# Mutating a minibinder against a Rhizobium helix-turn-helix protein

The starting design is a 70-residue minibinder that lays its N-terminal loop and its first and third helices against a helix-turn-helix protein from an unclassified Rhizobium. The target sequence may be a single domain of that protein. Every structure and binding outcome described here is a model's prediction, not a measurement.

Target: MNQENGQDKSRRRTGLSSWQVRRITEYVDERLEGPVRVDDLAAAAKLSPGHFRRAFSVSFGMSPYAFVMQQRIERAQILLLTSEHEMGDIAFACGLSDHAHFSRLFRRFVGTTPSQWRHELGAQGASQDGMRKADLPPTQDQPLQ

Starting design: MKFFFNNKEYKEILLQQLERLAKYYFKRHGAKGGFGKKLEEIKKKLKEFVDNKDSDYSDAMKFLVKLLKQ

The two are predicted to dock like this:
């Protein structure tokens, strides 16, 4: 158990195990609506915070914060596909503070606005019976809804 | 946002996220015989994309939208 210090090269290259990844993923999924602290993720993986940050970076190539935001954005995408909830309600359900912050993060992660995402996938599949060559979504002037 | 090449754990998570979004898309639009086959074809293409591309989440989402819209 205390061989880790004698194997410093091993420790620096070691990422998270598949079990730890699963534990972290489950922890985040269960708590996306509220605060998710890095120290709690580290505890779920049974690592110190310093070791956790290093192992997480090896396994994911991003910070735990960025990973949590990506999970929130995916949940928002699912809600956009499966419901008619307003953007503010979706942001709240995903643990995001307000509509403007949600829209900025969504655009950063997804590459389009939440409204454009819903229009492209929700409306297209439900509302289009035939093939139309001019079926482009309208340009929308809504940087923040 | 960026991620490192060959981040196996991230690639597995990303693929699961993409497949889940595709599944919800087809669930909303009904599971027709053609859609069921199309979903499996899309899953195969998503796996190939994730395994062979060093792409961020935005690139993956653009690819997914392209596949779902045909």
């Amino acid at each position: 158990m205390n061989q880790e210090n004698g194997q410093d090269k091993s420790r620096r290259r070691t990422g998270l195990s598949s079990w730890q990844v699963r534990r972290i993923t489950e922890y985040v999924d269960e708590r996306l609506e509220g605060p998710v602290r890095v120290d709690d993720l580290a505890a779920a993986a049974k690592l110190s915070p310093g070791h956790f940050r290093r192992a997480f970076s090896v396994s994911f190539g991003m910070s735990p914060y960025a990973f949590v935001m990506q999970q929130r954005i995916e949940r928002a995408q699912i809600l956009l596909l499966t419901s008619e909830h307003e953007m503010g309600d979706i942001a709240f359900a995903c643990g995001l503070s307000d509509h403007a912050h949600f829209s900025r993060l969504f655009r950063r992660f997804v590459g389009t606005t939440p409204s454009q995402w819903r229009h492209e996938l929700g409306a297209q599949g439900a509302s289009q019976d035939g093939m139309r060559k001019a079926d482009l979504p309208p340009t929308q002037d809504q940087p923040l809804q | 946002m960026k991620f490192f090449f060959n981040n196996k754990e991230y690639k597995e998570i990303l693929l699961q996220q993409l497949e889940r979004l595709a599944k919800y898309y087809f669930k909303r639009h009904g599971a027709k015989g053609g859609f069921g086959k199309k979903l499996e074809e899309i899953k195969k293409k998503l796996k190939e994309f994730v395994d062979n591309k060093d792409s961020d989440y935005s690139d993956a989402m653009k690819f997914l939208v392209k596949l779902l819209k045909q």

The binder's loop and the start of helix 1 cover target residues Ser59 to Met62. Further along helix 1, Gln17 hydrogen-bonds to the target's Gln70, Gln71 and Glu74, and Arg20 forms a salt bridge with that glutamate. On helix 3, Tyr57, Ser58 and Met61 meet a largely hydrophobic target patch of Phe109, Val110 and Trp117.

## The start of helix 1 and its surroundings

The first variant has glutamate in place of Lys2, isoleucine in place of Glu9 and proline in place of Tyr57. Predicted affinity falls steeply. Tyr57 lay against the target's Gln70, Gln77 and Phe109 and hydrogen-bonded to Gln77, whereas proline, with neither the aromatic ring nor the hydroxyl, makes no lasting contact. The binder shifts, Ile9 touches only the target's Ser59, and Glu2 gives up a marginal contact with its Gly61.

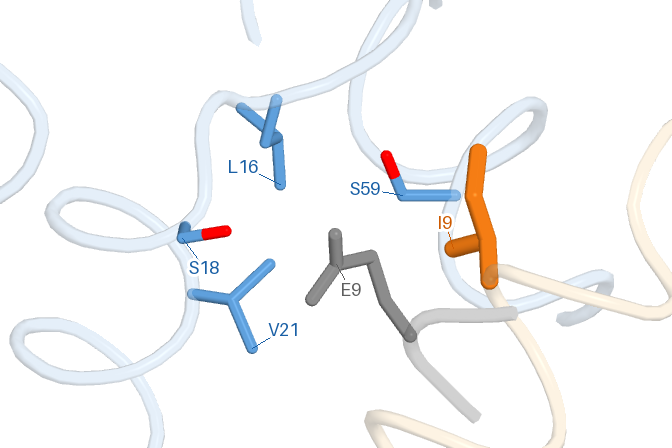
Isoleucine in place of Glu9 near target Val21 and Ser59, with the old side chain gray, the new one orange and target residues blue. In every panel, a dashed line is a polar contact in that particular model; the text follows the consensus of the predictions, so the two can differ.

Again from the starting design, a variant puts tyrosine in place of Phe4, phenylalanine in place of Tyr10 and histidine in place of Gln17. The modelled interaction gets much weaker. The binder sits differently, with Tyr4 gaining a backbone hydrogen bond to the target's Ser59. Phe10 loses the tyrosine's contacts with target Phe60, Met62 and Gln70, and His17 still bonds to Gln71 and Glu74 but not Gln70. Losing hold of Gln70 may contribute.

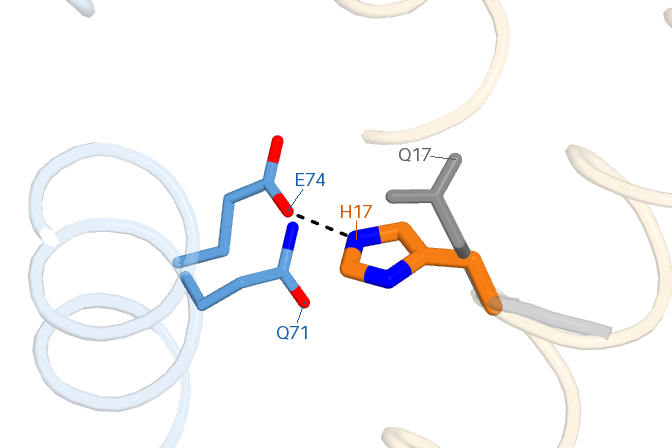
Histidine in place of Gln17 beside target Gln71 and Glu74, with the old binder overlaid on the new pose.

Another combines glutamate in place of Lys2, isoleucine in place of Glu9 and glutamine in place of Lys62. Predicted affinity rises, and this becomes the best design so far. Ile9 keeps the glutamate's contacts with target Val21 and Ser59 and adds Phe60, a greasy setting that probably suits a hydrocarbon better than a charge. Neither Glu2 nor Gln62 holds the target. Elsewhere, binder Ser58 gains a hydrogen bond to the target's Val110 backbone, while Tyr10 loses its bond to Gln70, so that bond seems dispensable.

The first variant shared two of these mutations, which points to proline as its likely problem. The next variants all carry Glu2, Ile9 and Gln62.

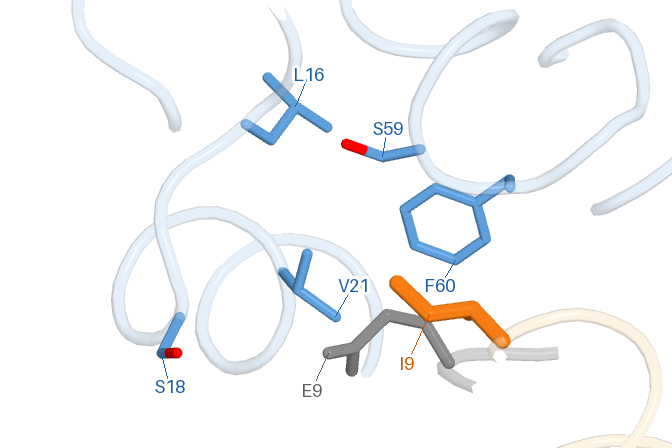
Isoleucine in place of Glu9 among target Val21, Ser59 and Phe60.

## Contacts with the target's backbone

With serine in place of Asn7 and alanine in place of Ser58, the binder is far less likely to bind, by the model. No reliable placement emerges, so only the old contacts offer clues. Asn7 hydrogen-bonded to the backbone of target Ser59 and rested on Phe60 and Gly61, while Ser58 bonded to the backbone at Phe109 and Val110. Serine may be too short for the first job, and alanine has no hydroxyl to contribute to the second.

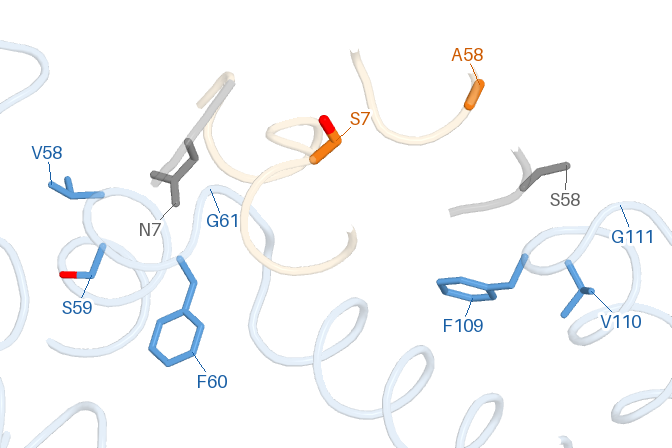
Serine in place of Asn7 and alanine in place of Ser58, overlaid on the earlier pose near target Ser59, Phe60, Phe109 and Val110.

A related variant has aspartate in place of Phe4, again with serine in place of Asn7 and alanine in place of Ser58. By the score it is far inferior to the best design so far. The binder slides, none of the mutated residues holds the target, and Gln17 loses its bond to target Glu74. The aspartate does not rescue the other two mutations.

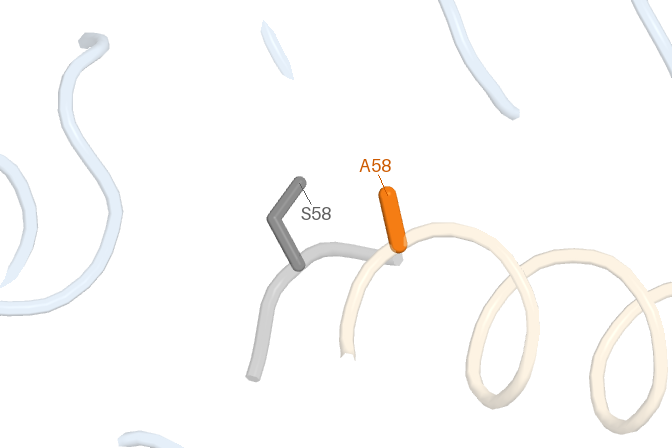
Alanine in place of Ser58, with the old binder overlaid on the new pose and no target residue near enough to draw.

## The middle and end of helix 1

Next come tyrosine in place of Phe3, glutamate in place of Asn7 and aspartate in place of Gln17. Predicted affinity drops sharply, and the model cannot settle on a complex. Phe3 had no stable contact to lose, but Asn7 and Gln17 both hydrogen-bonded to the target. Carboxylates cannot donate hydrogen bonds as those amides can, and Asp17 would put a negative charge beside the target's Glu74.

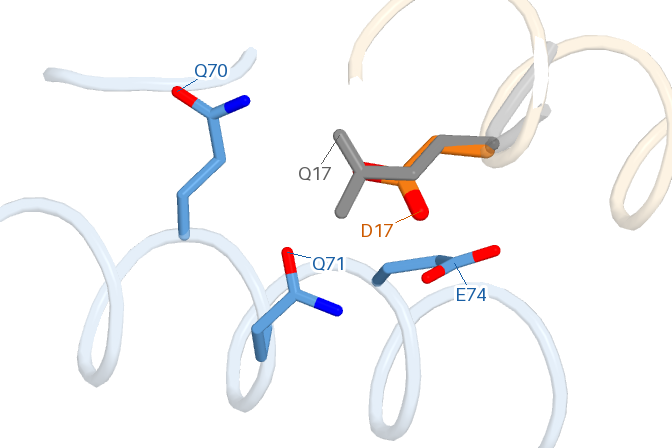
Aspartate in place of Gln17, overlaid on the earlier pose near target Gln70, Gln71 and Glu74.

Serine in place of Gln17, together with valine in place of Arg28, makes the modelled interaction much weaker. In a changed pose, Ser17 bonds only to the target's Glu74, presumably lacking the reach to engage Gln70 and Gln71 as well. Val28 just grazes target Leu79, where the arginine had rested on Ala123.

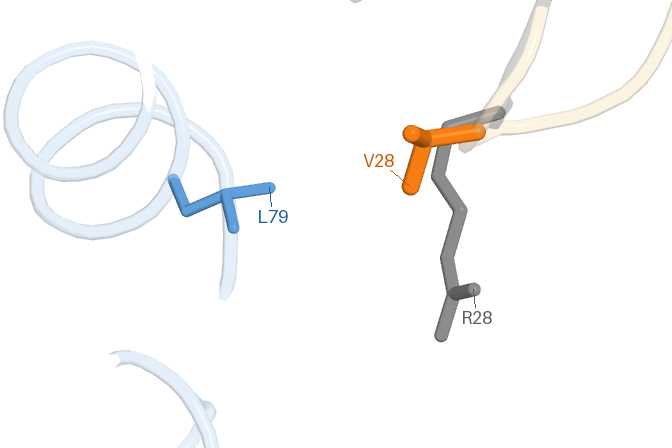
Valine in place of Arg28 near target Leu79, with the old binder overlaid on the new pose.

## Helix 3 and the packing along helix 1

A variant with alanine in place of Ser58 and asparagine in place of Met61 is much less likely to bind, by the model. Its position on the target is uncertain. Met61 had lain on the target's Val110 and Trp117, next to the backbone bonds of Ser58. A shorter, polar side chain plausibly covers that hydrophobic surface less well.

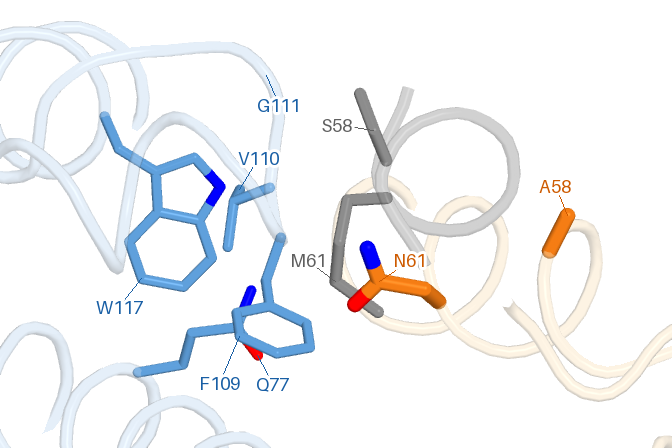
Asparagine in place of Met61 and alanine in place of Ser58, with target Phe109, Val110 and Trp117.

When serine in place of Asn7 is paired with phenylalanine in place of Tyr10, predicted affinity falls a long way. No dependable structure results. In the best design so far, Tyr10 only leans on the target's Met62, which phenylalanine could in principle also do. Suspicion therefore falls more on the loss of Asn7, though the two are not separated.

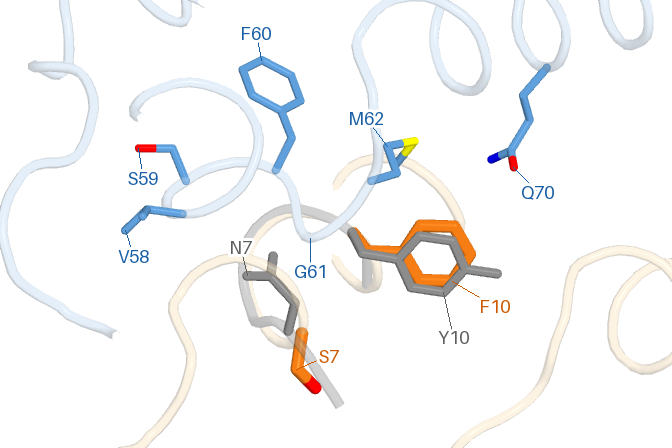
Serine in place of Asn7 and phenylalanine in place of Tyr10, overlaid on the earlier pose near target Ser59 to Met62.

Helix 1 then receives aspartate in place of Tyr10, valine in place of Leu21 and lysine in place of Tyr25. The result is greatly inferior by the score, with no trustworthy binding arrangement. The tyrosines had covered target Met62 and Leu121, and Leu21 nestled among Glu74, Gln77, Ile78 and Trp117. Charging the first two positions and shortening the leucine probably strips away hydrophobic packing.

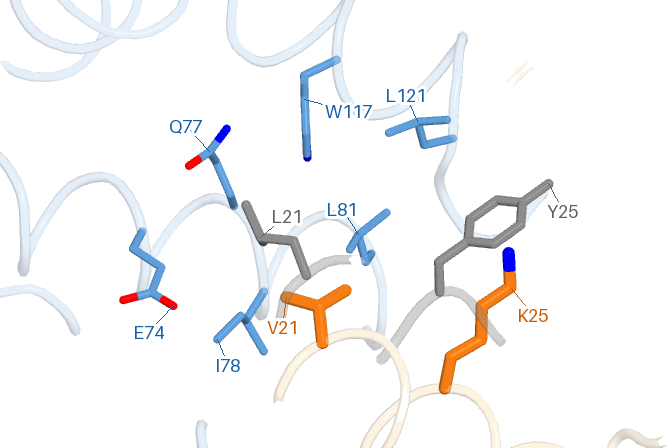
Valine in place of Leu21 and lysine in place of Tyr25, overlaid on the earlier pose near target Ile78, Trp117 and Leu121.

With proline in place of Tyr57 and asparagine in place of Met61, the modelled interaction weakens greatly. Asn61 still touches the target's Val110 and Trp117 and even adds a hydrogen bond to Gln77. Pro57, however, keeps none of the tyrosine's contacts, and binder Ser58 loses its backbone bond to target Phe109. Proline restricts the backbone, so it may also disturb its neighbour.

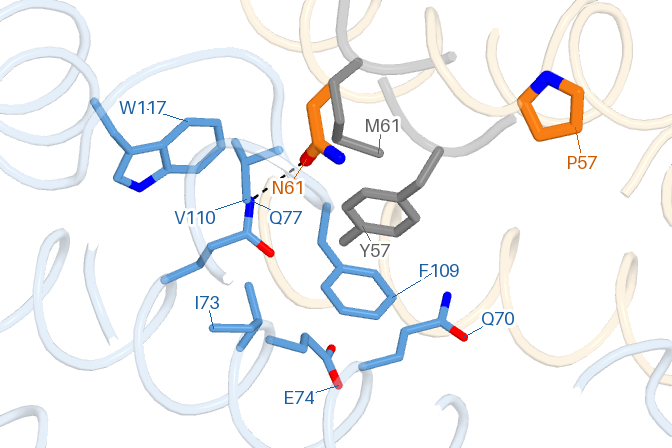
Asparagine in place of Met61 and proline in place of Tyr57, with target Gln77, Phe109, Val110 and Trp117.

## The polar centre and the patch around Phe109

Another variant carries histidine in place of Phe3, aspartate in place of Gln17 and phenylalanine in place of Leu68. By the model it is far less likely to bind, and its docking is unresolved. Asp17 would again face the like charge of target Glu74. Phe68 might also crowd target Leu121, which the leucine touched, while Phe3 had no firm contact.

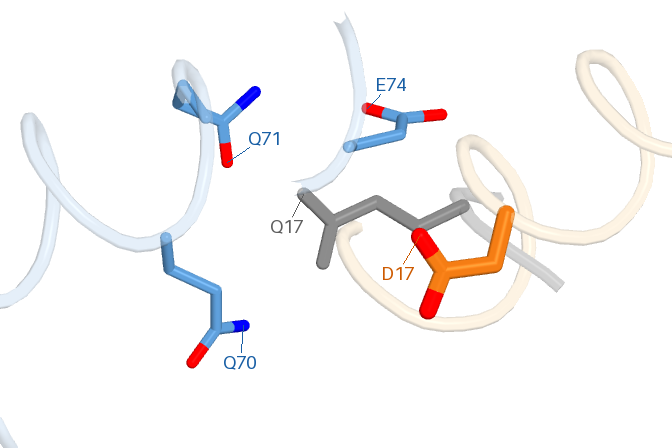
Aspartate in place of Gln17 beside target Gln70, Gln71 and Glu74, overlaid on the earlier pose.

Combining valine in place of Arg28, proline in place of Tyr57 and alanine in place of Ser58 lowers predicted affinity steeply. The binder adopts another pose, with Val28 against target Leu79. Positions 57 and 58 both let go of the target, and the valine's contact seems a poor trade for their hold on Phe109 and Val110.

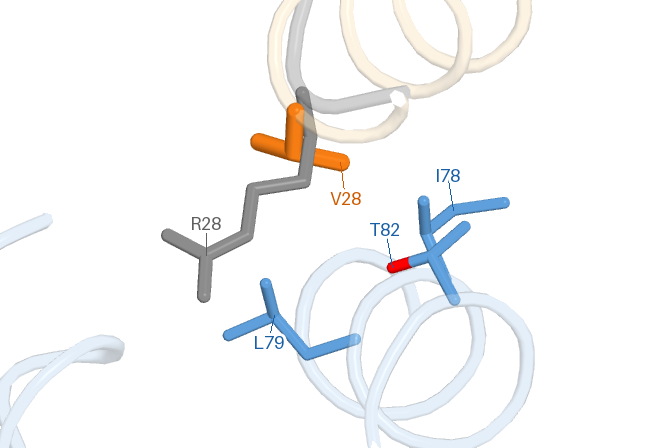
Valine in place of Arg28 near target Ile78, Leu79 and Thr82, with the old binder overlaid on the new pose.

A design with glutamate in place of Gln17, valine in place of Ser58 and valine in place of Met61 is far inferior by the score. The model finds no convincing fit. Glutamate matches glutamine's length, but would likely repel the target's Glu74. The valines offer neither the serine's hydroxyl nor the methionine's reach toward target Trp117.

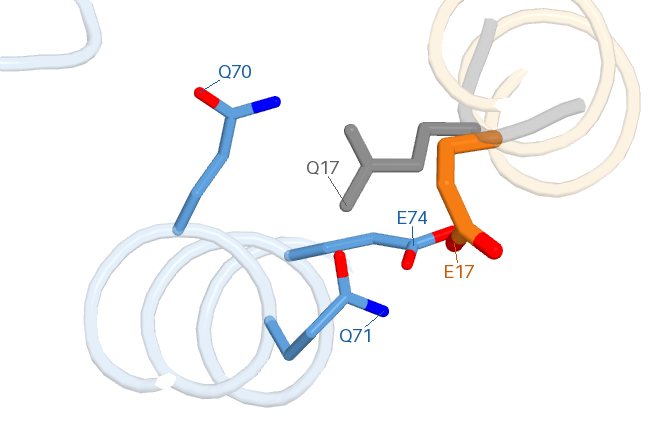
Glutamate in place of Gln17, overlaid on the earlier pose near target Gln70, Gln71 and Glu74.

## The N-terminal loop and the outer contacts

Serine in place of Asn7 and asparagine in place of Met61 together leave the modelled interaction much weaker. The placement is again unreliable. The pair alters both the loop's bond to target Ser59 and the packing of helix 3 on Val110 and Trp117, and either could be responsible.

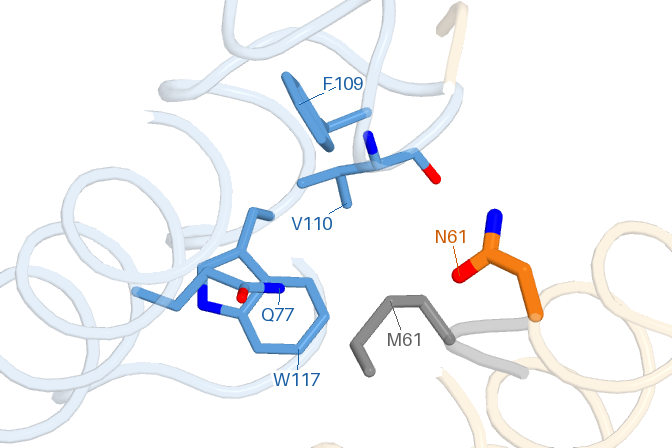
Asparagine in place of Met61, overlaid on the earlier pose near target Val110 and Trp117.

Within the loop alone, a variant has aspartate in place of Phe4 and serine in place of Asn7. Predicted affinity falls heavily, and no well-defined complex appears. Both original residues touched the target's Gly61. Every variant that replaces Asn7 has fared badly, suggesting that its amide helps pin the loop down.

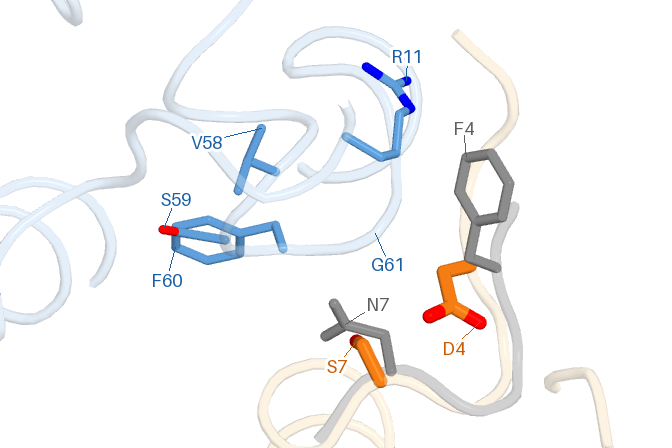
Serine in place of Asn7 and aspartate in place of Phe4, overlaid on the earlier pose near target Ser59, Phe60 and Gly61.

With aspartate in place of Phe4 and serine in place of Arg28, the modelled interaction gets stronger, and both mutations are kept. Asp4 still touches target Gly61 and adds a backbone-to-backbone hydrogen bond with it. Ser28 rests on target Thr82, where the arginine had touched Ala123. Neither mutation can be credited alone, and the contacts do not clearly explain what serine adds. Asp4 is evidently acceptable here, which further implicates Ser7 in the preceding variant.

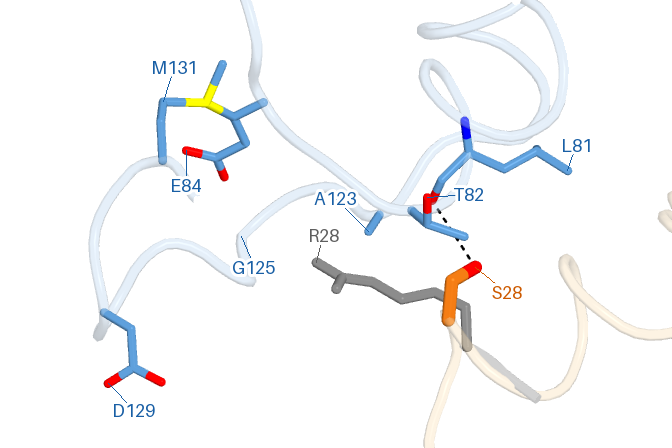
Serine in place of Arg28 near target Thr82, Glu84 and Ala123.

## The whole interface

That variant is the best overall, with a confidently modelled interface and a predicted affinity far above the starting design's. It carries Glu2, Asp4, Ile9, Ser28 and Gln62.

Final design: MEFDFNNKIYKEILLQQLERLAKYYFKSHGAKGGFGKKLEEIKKKLKEFVDNKDSDYSDAMQFLVKLLKQ

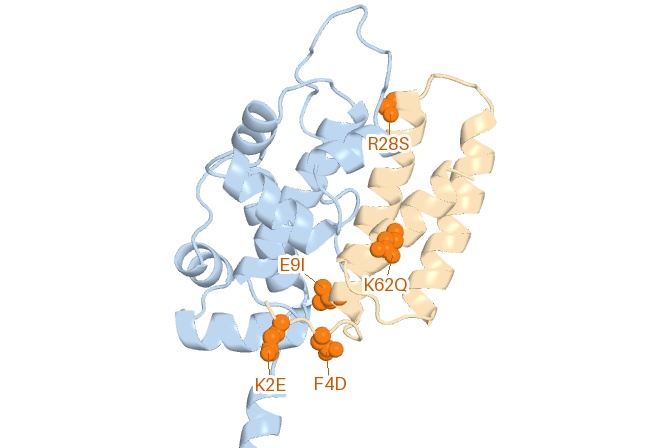
The final complex, with the target pale blue, the binder pale orange and side chains that differ from the start as orange spheres.

Because mutations always came in groups, the preferences at single positions are inferences. Around the target's Ser59 to Gly61, the predictions favor a loop that hydrogen-bonds to the backbone, with asparagine at binder position 7 and room for aspartate at 4. Nearby, they favor hydrophobic isoleucine at 9 against target Val21 and Phe60, and tyrosine at 10 on Met62.

At the target's Gln70 and Glu74, they favor a long, neutral amide at binder position 17, with Arg20 supplying the opposite charge to the glutamate. Over the target's Phe109, Val110, Trp117 and Leu121, they favor keeping the binder's Tyr57 and Ser58 for packing and hydrogen bonds, and Leu21, Tyr25 and Met61 for hydrophobic cover. A small serine is acceptable at position 28.

The changes to avoid, by these predictions, are proline at binder position 57, acidic or short side chains at 17, replacement of Asn7 or Ser58, and smaller or charged residues where the binder covers the target's hydrophobic surface.